A tryptophan on a loop, next to a second tryptophan that begins a strand, marks this site on the target, a YHS domain-containing protein from Hyphomicrobiales. The binder is a 65-residue miniprotein with three helices and an extended N-terminal tail. Every structure and outcome described here is a computed view of the interface, and none comes from an experiment.

Target sequence: MLAALAAAIFFGWSTVAQAGEPRIALKGYDPVAYFTDERPMVGDPQYQYEWDGAVYRFASAQHLTLFKADPDRYLPQYNNWCAASVAKGEKVHGNPEWWLVVDGRLYLFGRPIGPSLMSKDAGMKGRADENWPKVSGLPAPPLPDHMRGASQSQ

Starting binder: SIKAPKNYTEAQLAEIREYAAEVYEAYLKGELGEDQMILSDPIEDIKAATDDKDKAVDAIAKLLQ

Backbone model:
């Protein structure tokens, strides 16, 4: 009886993601850097901001200030899912290294080819936008091996 | 207006070339996926310019960079 309640409390603490270890958005990549520096940049832990249930990191205090003023301007479309996969009605993890900014909006992709495919296919955005309401409700796939660190070092 | 990656690593270039090889083989077999049809005309031009598979794949990979 008390052990079951203690287990529920412990389980609830785990569900809250343990207050001392917040989830880091975008694997710690700076969402502003794509717009200002036109390249992926890993954020610095000293420039952090918790927003919408996640902690974002920034390469500079200036980027943190820009993000705070308008987070939706800098966040990847489709909740960070691969834009090319969304255009196909599928949910695949986006990689912060594979990016494209089109008409002031940031997109991520699961593979290096994604940015090129989107830049060459004017219809991809429209298909992704049309599919997004349904895709957003799909279960998240497991992380691919190459995105768990060990695969990238191989 | 577009902002895009410019400085690929060697590993990333190898992944792009691997995709280029897959697409070229699919093109030759008439098996391009619907999401790949945008590449059909550029690949047709590349194939017309060379009958060397490695040169064709290199050209497709360059196009995709």
């Amino acid at each position: 009886m008390l052990a079951a309640l203690a287990a529920a409390i412990f389980f609830g603490w785990s569900t809250v993601a343990q207050a001392g270890e917040p989830r880091i958005a975008l694997k710690g990549y700076d969402p502003v850097a794509y717009f200002t520096d036109e390249r992926p940049m890993v954020g610095d832990p000293q420039y952090q901001y918790e927003w919408d249930g996640a902690v974002y990191r920034f390469a500079s205090a200036q980027h943190l200030t820009l993000f705070k003023a308008d987070p939706d301007r800098y966040l990847p479309q489709y909740n960070n899912w691969c834009a090319a996969s969304v255009a196909k009605g599928e949910k695949v993890h986006g990689n912060p290294e594979w990016w494209l900014v089109v008409d002031g909006r940031l997109y991520l992709f699961g593979r290096p080819i994604g940015p090129s495919l989107m830049s060459k296919d004017a219809g991809m955005k429209g298909r992704a936008d049309e599919n997004w309401p349904k895709v957003s409700g799909l279960p998240a796939p497991p992380l691919p091996d190459h995105m768990r660190g060990a695969s990238q070092s191989q | 207006s577009i902002k895009a990656p410019k400085n690929y690593t060697e590993a990333q270039l190898a992944e792009i070339r691997e995709y280029a090889a897959e697409v070229y083989e699919a093109y030759l077999k008439g098996e391009l996926g619907e999401d790949q049809m945008i590449l059909s005309d550029p690949i047709e031009d590349i194939k017309a310019a060379t009958d060397d598979k490695d040169k064709a794949v290199d050209a497709i990979a360059k196009l995709l960079q």

At the start, the binder's tail lies along the target strand from W99 to V102, making backbone hydrogen bonds with V101 and nearby D103. Its first helix meets target W98, P112, I113 and L117. Each candidate carries two swaps made in the parent sequence, meaning the best design so far. Swap positions always refer to the binder.

The first candidate swaps A to M at position 4 and L to V at position 63, and predicted affinity holds level. In the tail, alanine only grazes target W99 and L100, whereas methionine rests against L100 and S119. In the third helix, valine brushes target S116, and the backbone hydrogen bond to target K120 disappears. The parent sequence stays.

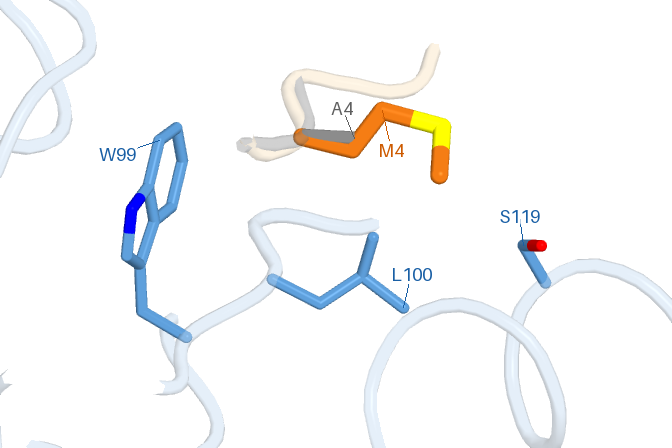
A to M at position 4 near target W99, L100 and S119, with the old side chain gray, the new one orange and target residues blue. These views use one predicted model apiece and draw its polar contacts as dashes; the description keeps to bonds found in a majority of the models.

With K to I at position 3 and E to D at position 15, predicted affinity rises sharply. Isoleucine gives up lysine's salt bridge to target E38 and its contact with F35, but still lies against E38, W99 and V101. In the first helix, aspartate keeps the contact with target P112, adding a salt bridge to R111 and a hydrogen bond to the I113 backbone. Elsewhere, binder D35 loses its salt bridge to target K88. A branched residue suited to strand pairing may help, as may a better-placed acid, but their effects cannot be separated. This becomes the parent sequence.

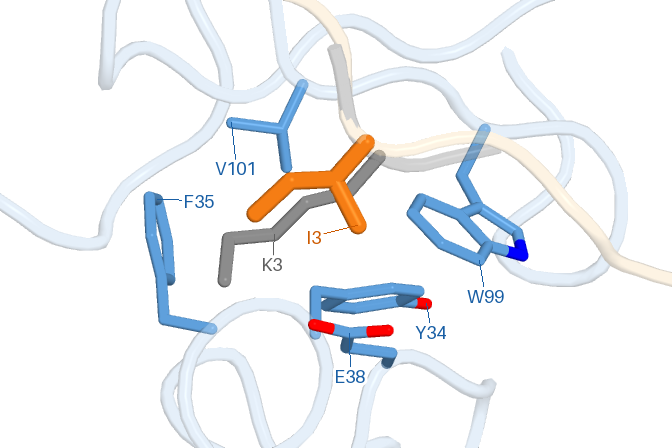
K to I at position 3, with target Y34, F35, E38, W99 and V101.

Swapping A to L at position 4 and Y to F at position 8 leaves predicted binding much the same. Leucine settles on target L100, while phenylalanine, lacking the hydroxyl, loses tyrosine's hydrogen bond to target S116. The changes may offset each other or both matter little, and neither is kept.

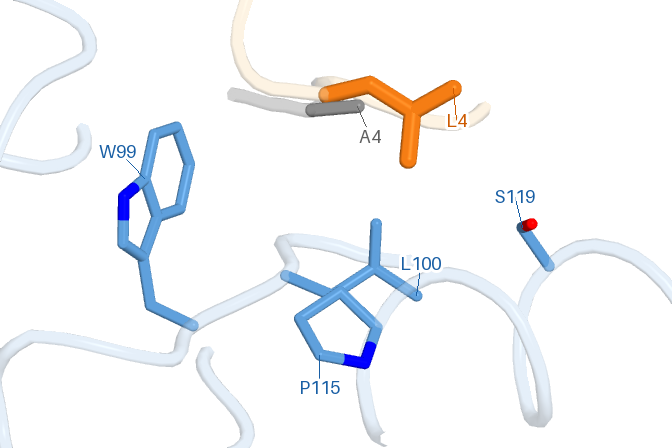
A to L at position 4, with target W99, L100, P115 and S119.

A candidate with I to V at position 3 and P to V at position 5 is predicted to bind worse and is set aside. Binder V3 keeps the backbone hydrogen bond to target V101 but, being a carbon shorter, no longer packs against it. Position 5 touches target W99 either way. The cost may lie in the lost packing or in giving up proline's rigidity.

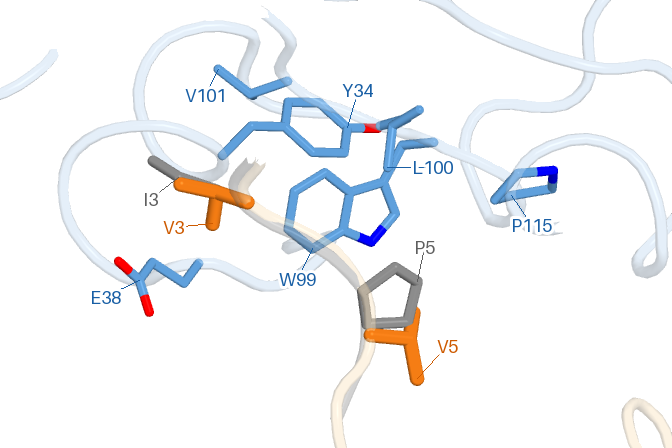
I to V at position 3 and P to V at position 5, around target E38, W99, V101 and P115.

Predicted affinity rises with P to Q at position 5 and Y to F at position 8, and both enter the parent sequence. Glutamine leans on target W99 as proline does. Phenylalanine again forfeits the hydrogen bond to target S116, and binder K6 loses a salt bridge to target E38. These contacts do not explain the gain.

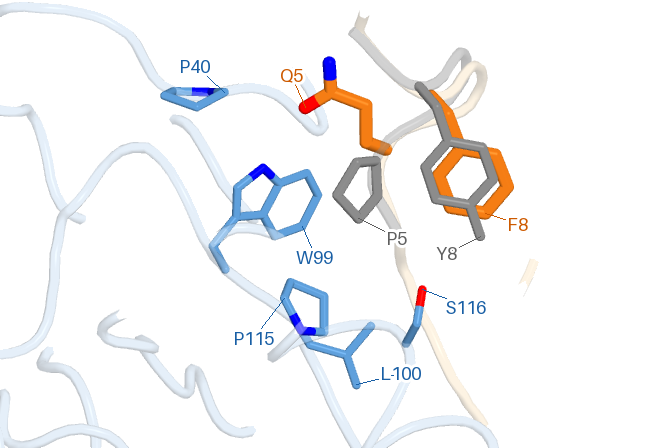
P to Q at position 5 and Y to F at position 8, near target P40, W99 and S116.

Next come A to I at position 11 and I to Q at position 16, and predicted affinity falls steeply. In the parent sequence, which stays, these helix positions touch target W98 and I113 respectively. The candidate cannot be placed reliably, so crowding at 11 and a polar amide on a nonpolar patch at 16 are only possible causes.

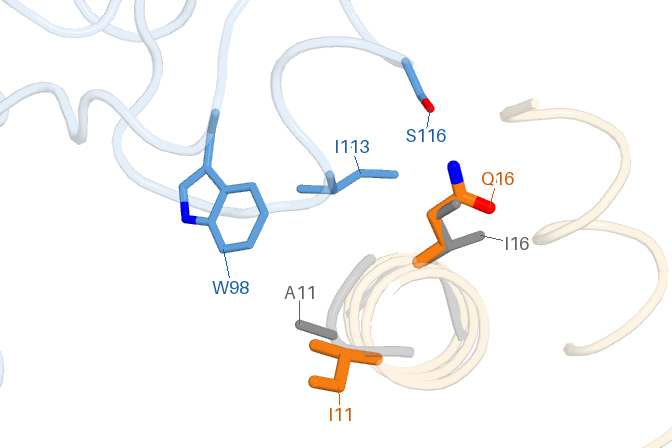
A to I at position 11 and I to Q at position 16, laid onto the earlier pose beside target W98, I113 and S116.

The pairing of A to R at position 11 with I to L at position 43 is predicted to bind better and becomes the parent sequence. Arginine trades alanine's contact with target W98 for a salt bridge to E97, while position 43, in the second helix, has no consistent target contact in either form. The binder also shifts: its Q5 meets target R39 and hydrogen-bonds to W99, its F8 reaches target W98, and its D15 lets go of target R111. The new charge pair is a plausible cause, though it is not tested alone.

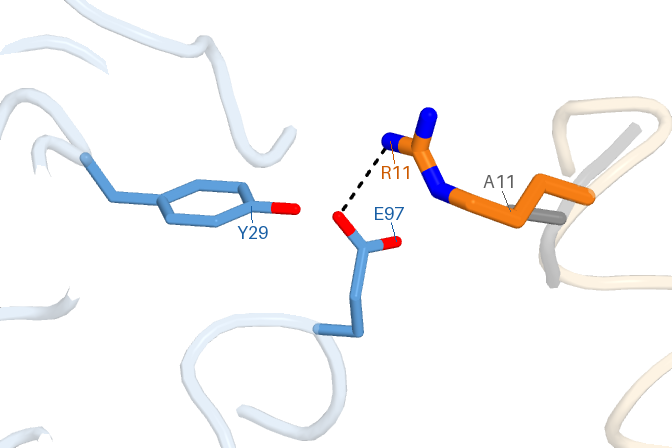
A to R at position 11, with the old binder laid onto the new pose near target Y29 and E97.

Changing I to M at both positions 3 and 16 makes little difference to predicted affinity, so the isoleucines stay. Binder M3 preserves the contacts with target E38, W99 and V101, and binder M16 keeps target W98 while losing P112. A flexible nonpolar chain of similar size seems acceptable in both places.

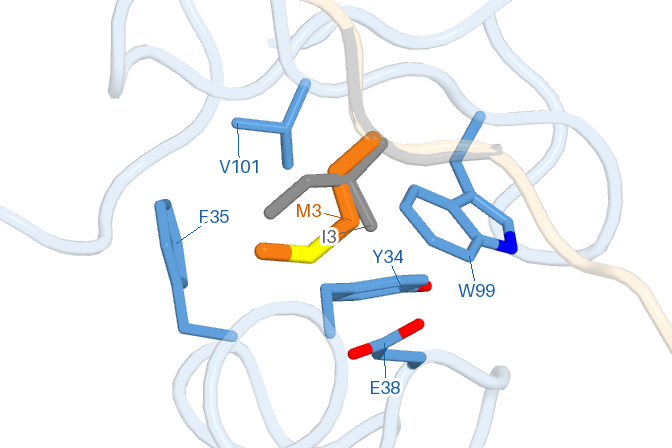
I to M at position 3, with target Y34, F35, E38, W99 and V101.

With I to D at position 2 and I to F at position 3, the candidate is predicted to bind far worse and is dropped. Position 2 leaves target L100 and S119 for V102 and a hydrogen bond to the D103 backbone, which puts two acids close together. Phenylalanine retains isoleucine's contacts and adds target F35. Charge repulsion and lost nonpolar cover are likely costs, although the bulky ring may contribute.

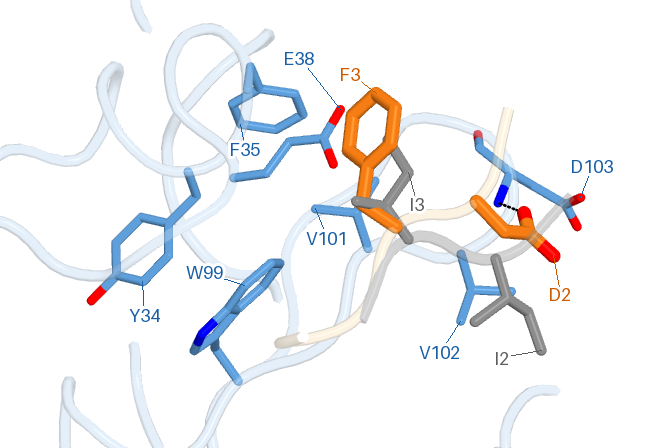
I to D at position 2 and I to F at position 3, near target F35, W99, V102 and D103.

Swapping Q to D at position 5 and I to W at position 16 brings a large fall in predicted affinity, and neither is kept. In the parent sequence, position 5 engages target R39 and W99, and position 16 fits against target W98 and P112. No dependable arrangement emerges for the candidate. Tryptophan may be too large, or aspartate unwelcome near target E38 and E97.

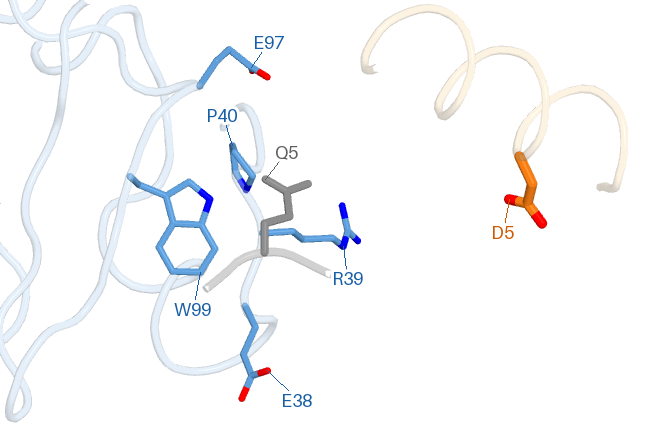
Q to D at position 5, laid onto the earlier pose among target E38, R39, P40, E97 and W99.

The candidate carrying I to K at position 3 and R to D at position 11 is predicted to bind much worse, leaving the parent sequence in place. Lysine recovers its salt bridge to target E38, but aspartate loses the one to E97 and only skims P112. The binder moves, restoring its D15 pairing with target R111 and breaking its Q5 hydrogen bond to target W99. Either swap could be responsible, and the recovered salt bridges evidently do not compensate.

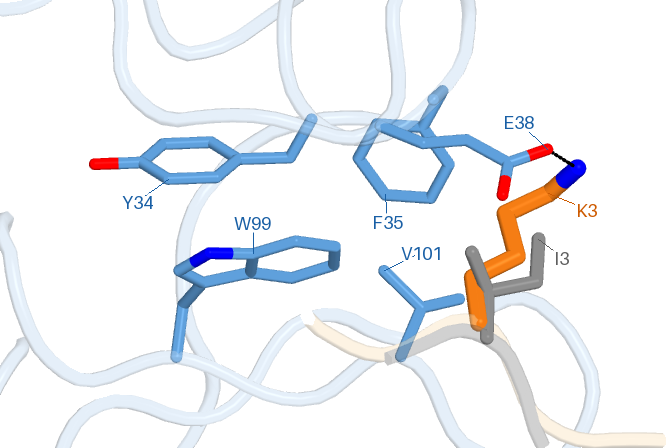
I to K at position 3, with target Y34, F35, E38, W99 and V101.

After F to S at position 8 and I to T at position 16, predicted affinity falls a long way, and the candidate is discarded. Both original side chains lie against target W98, with isoleucine also touching P112. The new pose is too uncertain to read, but smaller, more polar residues would plausibly leave that tryptophan poorly covered.

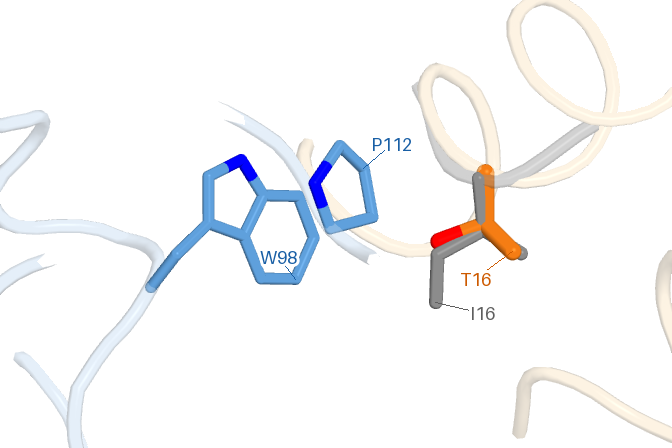
I to T at position 16, laid onto the earlier pose beside target W98 and P112.

Predicted binding is essentially unchanged by I to V at position 2 and F to M at position 8. Valine holds target L100 but not S119, and methionine takes over the contact with target W98, suggesting that position 8 does not need an aromatic ring. The parent sequence stands.

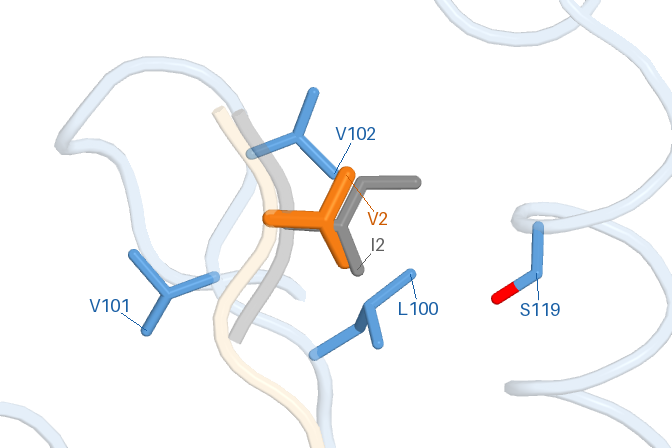
I to V at position 2, with target L100, V101, V102 and S119.

A candidate with A to W at position 4 and Q to M at position 12 is predicted to bind about as well as the parent sequence, which stays. Tryptophan spreads over target L100, P115 and S119, well beyond alanine's reach. Methionine exchanges glutamine's hydrogen bonds to target E97 for packing against P40 and E97, while keeping W98. Binder I2, Q5 and F8 all lose contacts, perhaps cancelling any benefit.

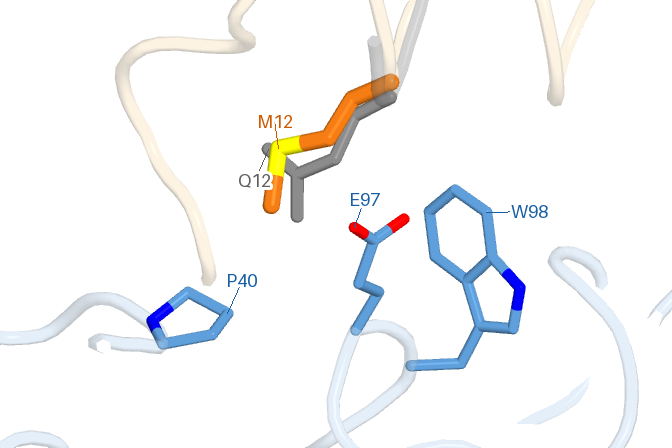
Q to M at position 12, with target P40, E97 and W98.

Swapping S to N at position 1 and T to S at position 50 leaves predicted affinity steady, and neither is carried forward. Asparagine keeps the backbone pairing with target D103 and adds side-chain contact there, to no apparent advantage. Position 50, in a loop, has no lasting contact with the target before or after.

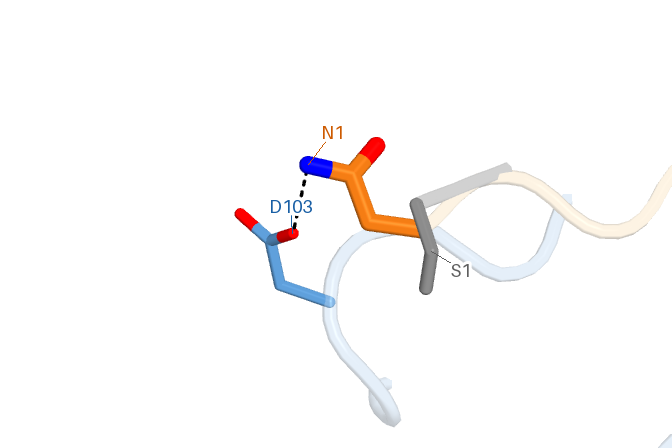
S to N at position 1, beside target D103.

With S to H at position 1 and Q to H at position 5, predicted affinity falls, so the parent sequence is retained. Binder H1 keeps the backbone pairing with target D103 but loses the further hydrogen bond to it. Binder H5 still touches target R39 and W99, without glutamine's hydrogen bond to W99. The lost bonds or an awkward fit of either ring could be the cause.

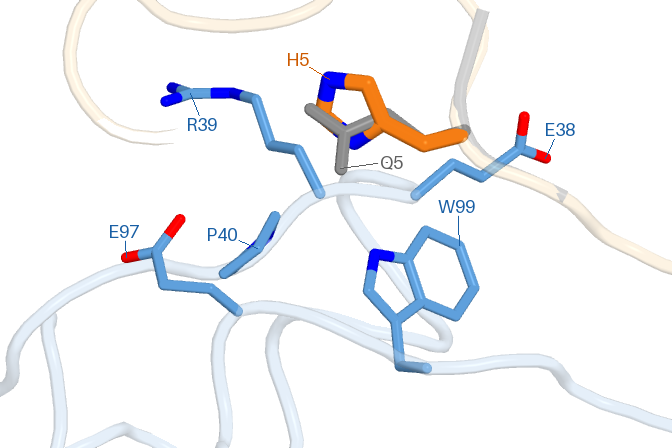
Q to H at position 5, with target E38, R39, P40, E97 and W99.

The combination of Q to P at position 5 and I to L at position 60 hardly moves predicted affinity and is not adopted. Proline sits against target W99 and P115, giving up R39 and the hydrogen bond to W99, so that bond appears dispensable. Position 60, in the third helix, makes no regular target contact with either side chain.

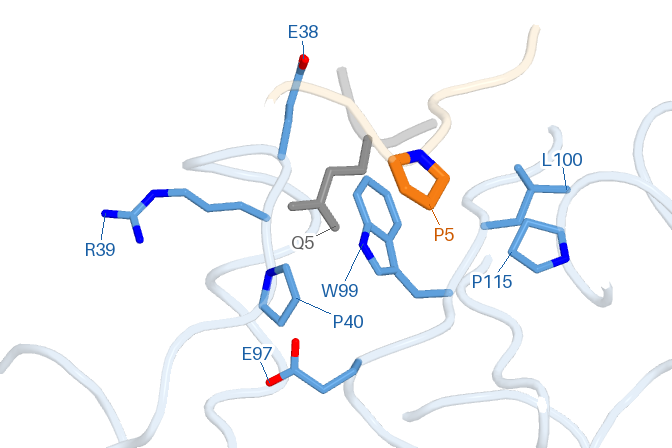
Q to P at position 5, near target R39, W99, L100 and P115.

Predicted affinity stays about the same with S to Y at position 1 and A to L at position 4. Tyrosine preserves the backbone bonds to target D103, lies against D103 and G104, and hydrogen-bonds to the G104 backbone. Leucine, like alanine, only brushes target W99 and L100, along with E38. Extra contact at the tail's tip seems to add little, and the parent sequence remains.

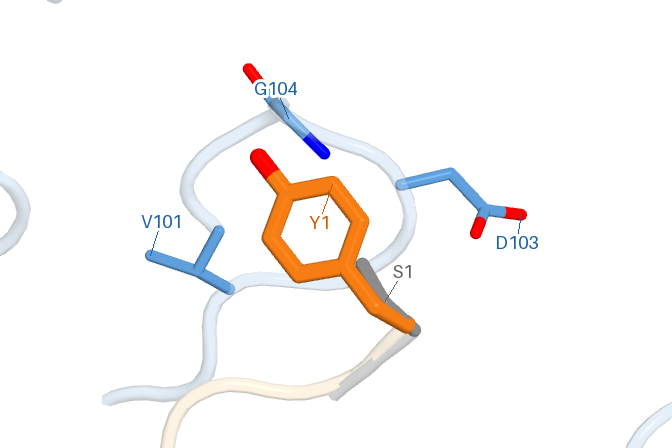
S to Y at position 1, with target V101, D103 and G104.

A candidate with S to A at position 1 and Q to N at position 12 is predicted to bind comparably and is not taken up. Alanine keeps the backbone bonds to target D103, which need no serine hydroxyl. The shorter asparagine still hydrogen-bonds to target E97 but no longer reaches its backbone or W98, apparently at little cost.

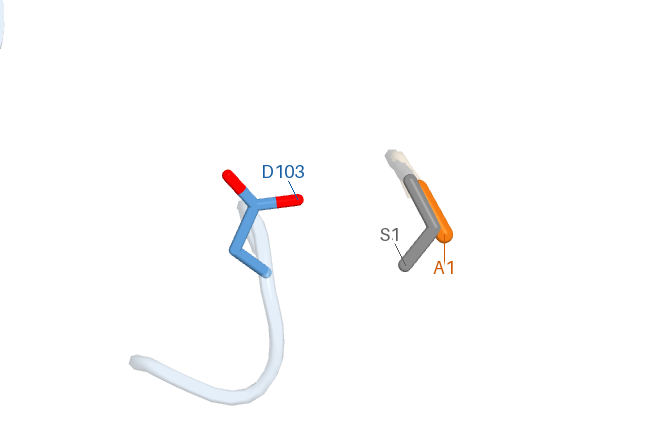
S to A at position 1, beside target D103.

The best design overall is the parent sequence established by the swaps at positions 11 and 43. It differs from the start by carrying I3, Q5, F8, R11, D15 and L43, and it is predicted to bind far better, with a confidently modelled interface.

Final binder: SIIAQKNFTERQLADIREYAAEVYEAYLKGELGEDQMILSDPLEDIKAATDDKDKAVDAIAKLLQ

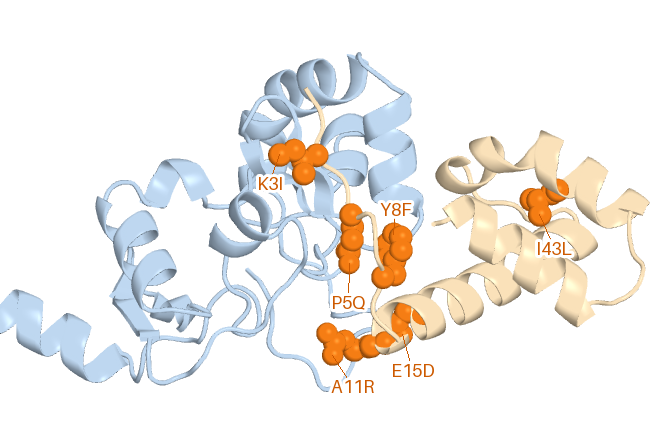
The whole final complex, with the target pale blue, the binder pale orange and side chains that differ from the start as orange spheres.

The predictions favor a tail that pairs its backbone with target V101 and D103 and offers medium-sized nonpolar side chains. Isoleucine or valine at position 2 covers target L100, and isoleucine or methionine at position 3 reaches target W99 and V101. Glutamine or proline suits position 5, while positions 1 and 4 accept varied side chains without evident gain.

Around target W98, they favor phenylalanine or methionine at position 8 and isoleucine or methionine at position 16, with arginine at position 11 facing target E97. Position 12 is more forgiving. Binder Y19, I38, L39 and L64 cover target I113, and binder E22 and D35 pair with target R111 and K88, though no swap tests these positions.

Because swaps come in pairs, the warnings are inferences. The predictions argue most strongly against acids at positions 2, 5 and 11, near the target's own acids, against lysine or phenylalanine at position 3, and against polar or oversized replacements for the nonpolar side chains that cover target W98.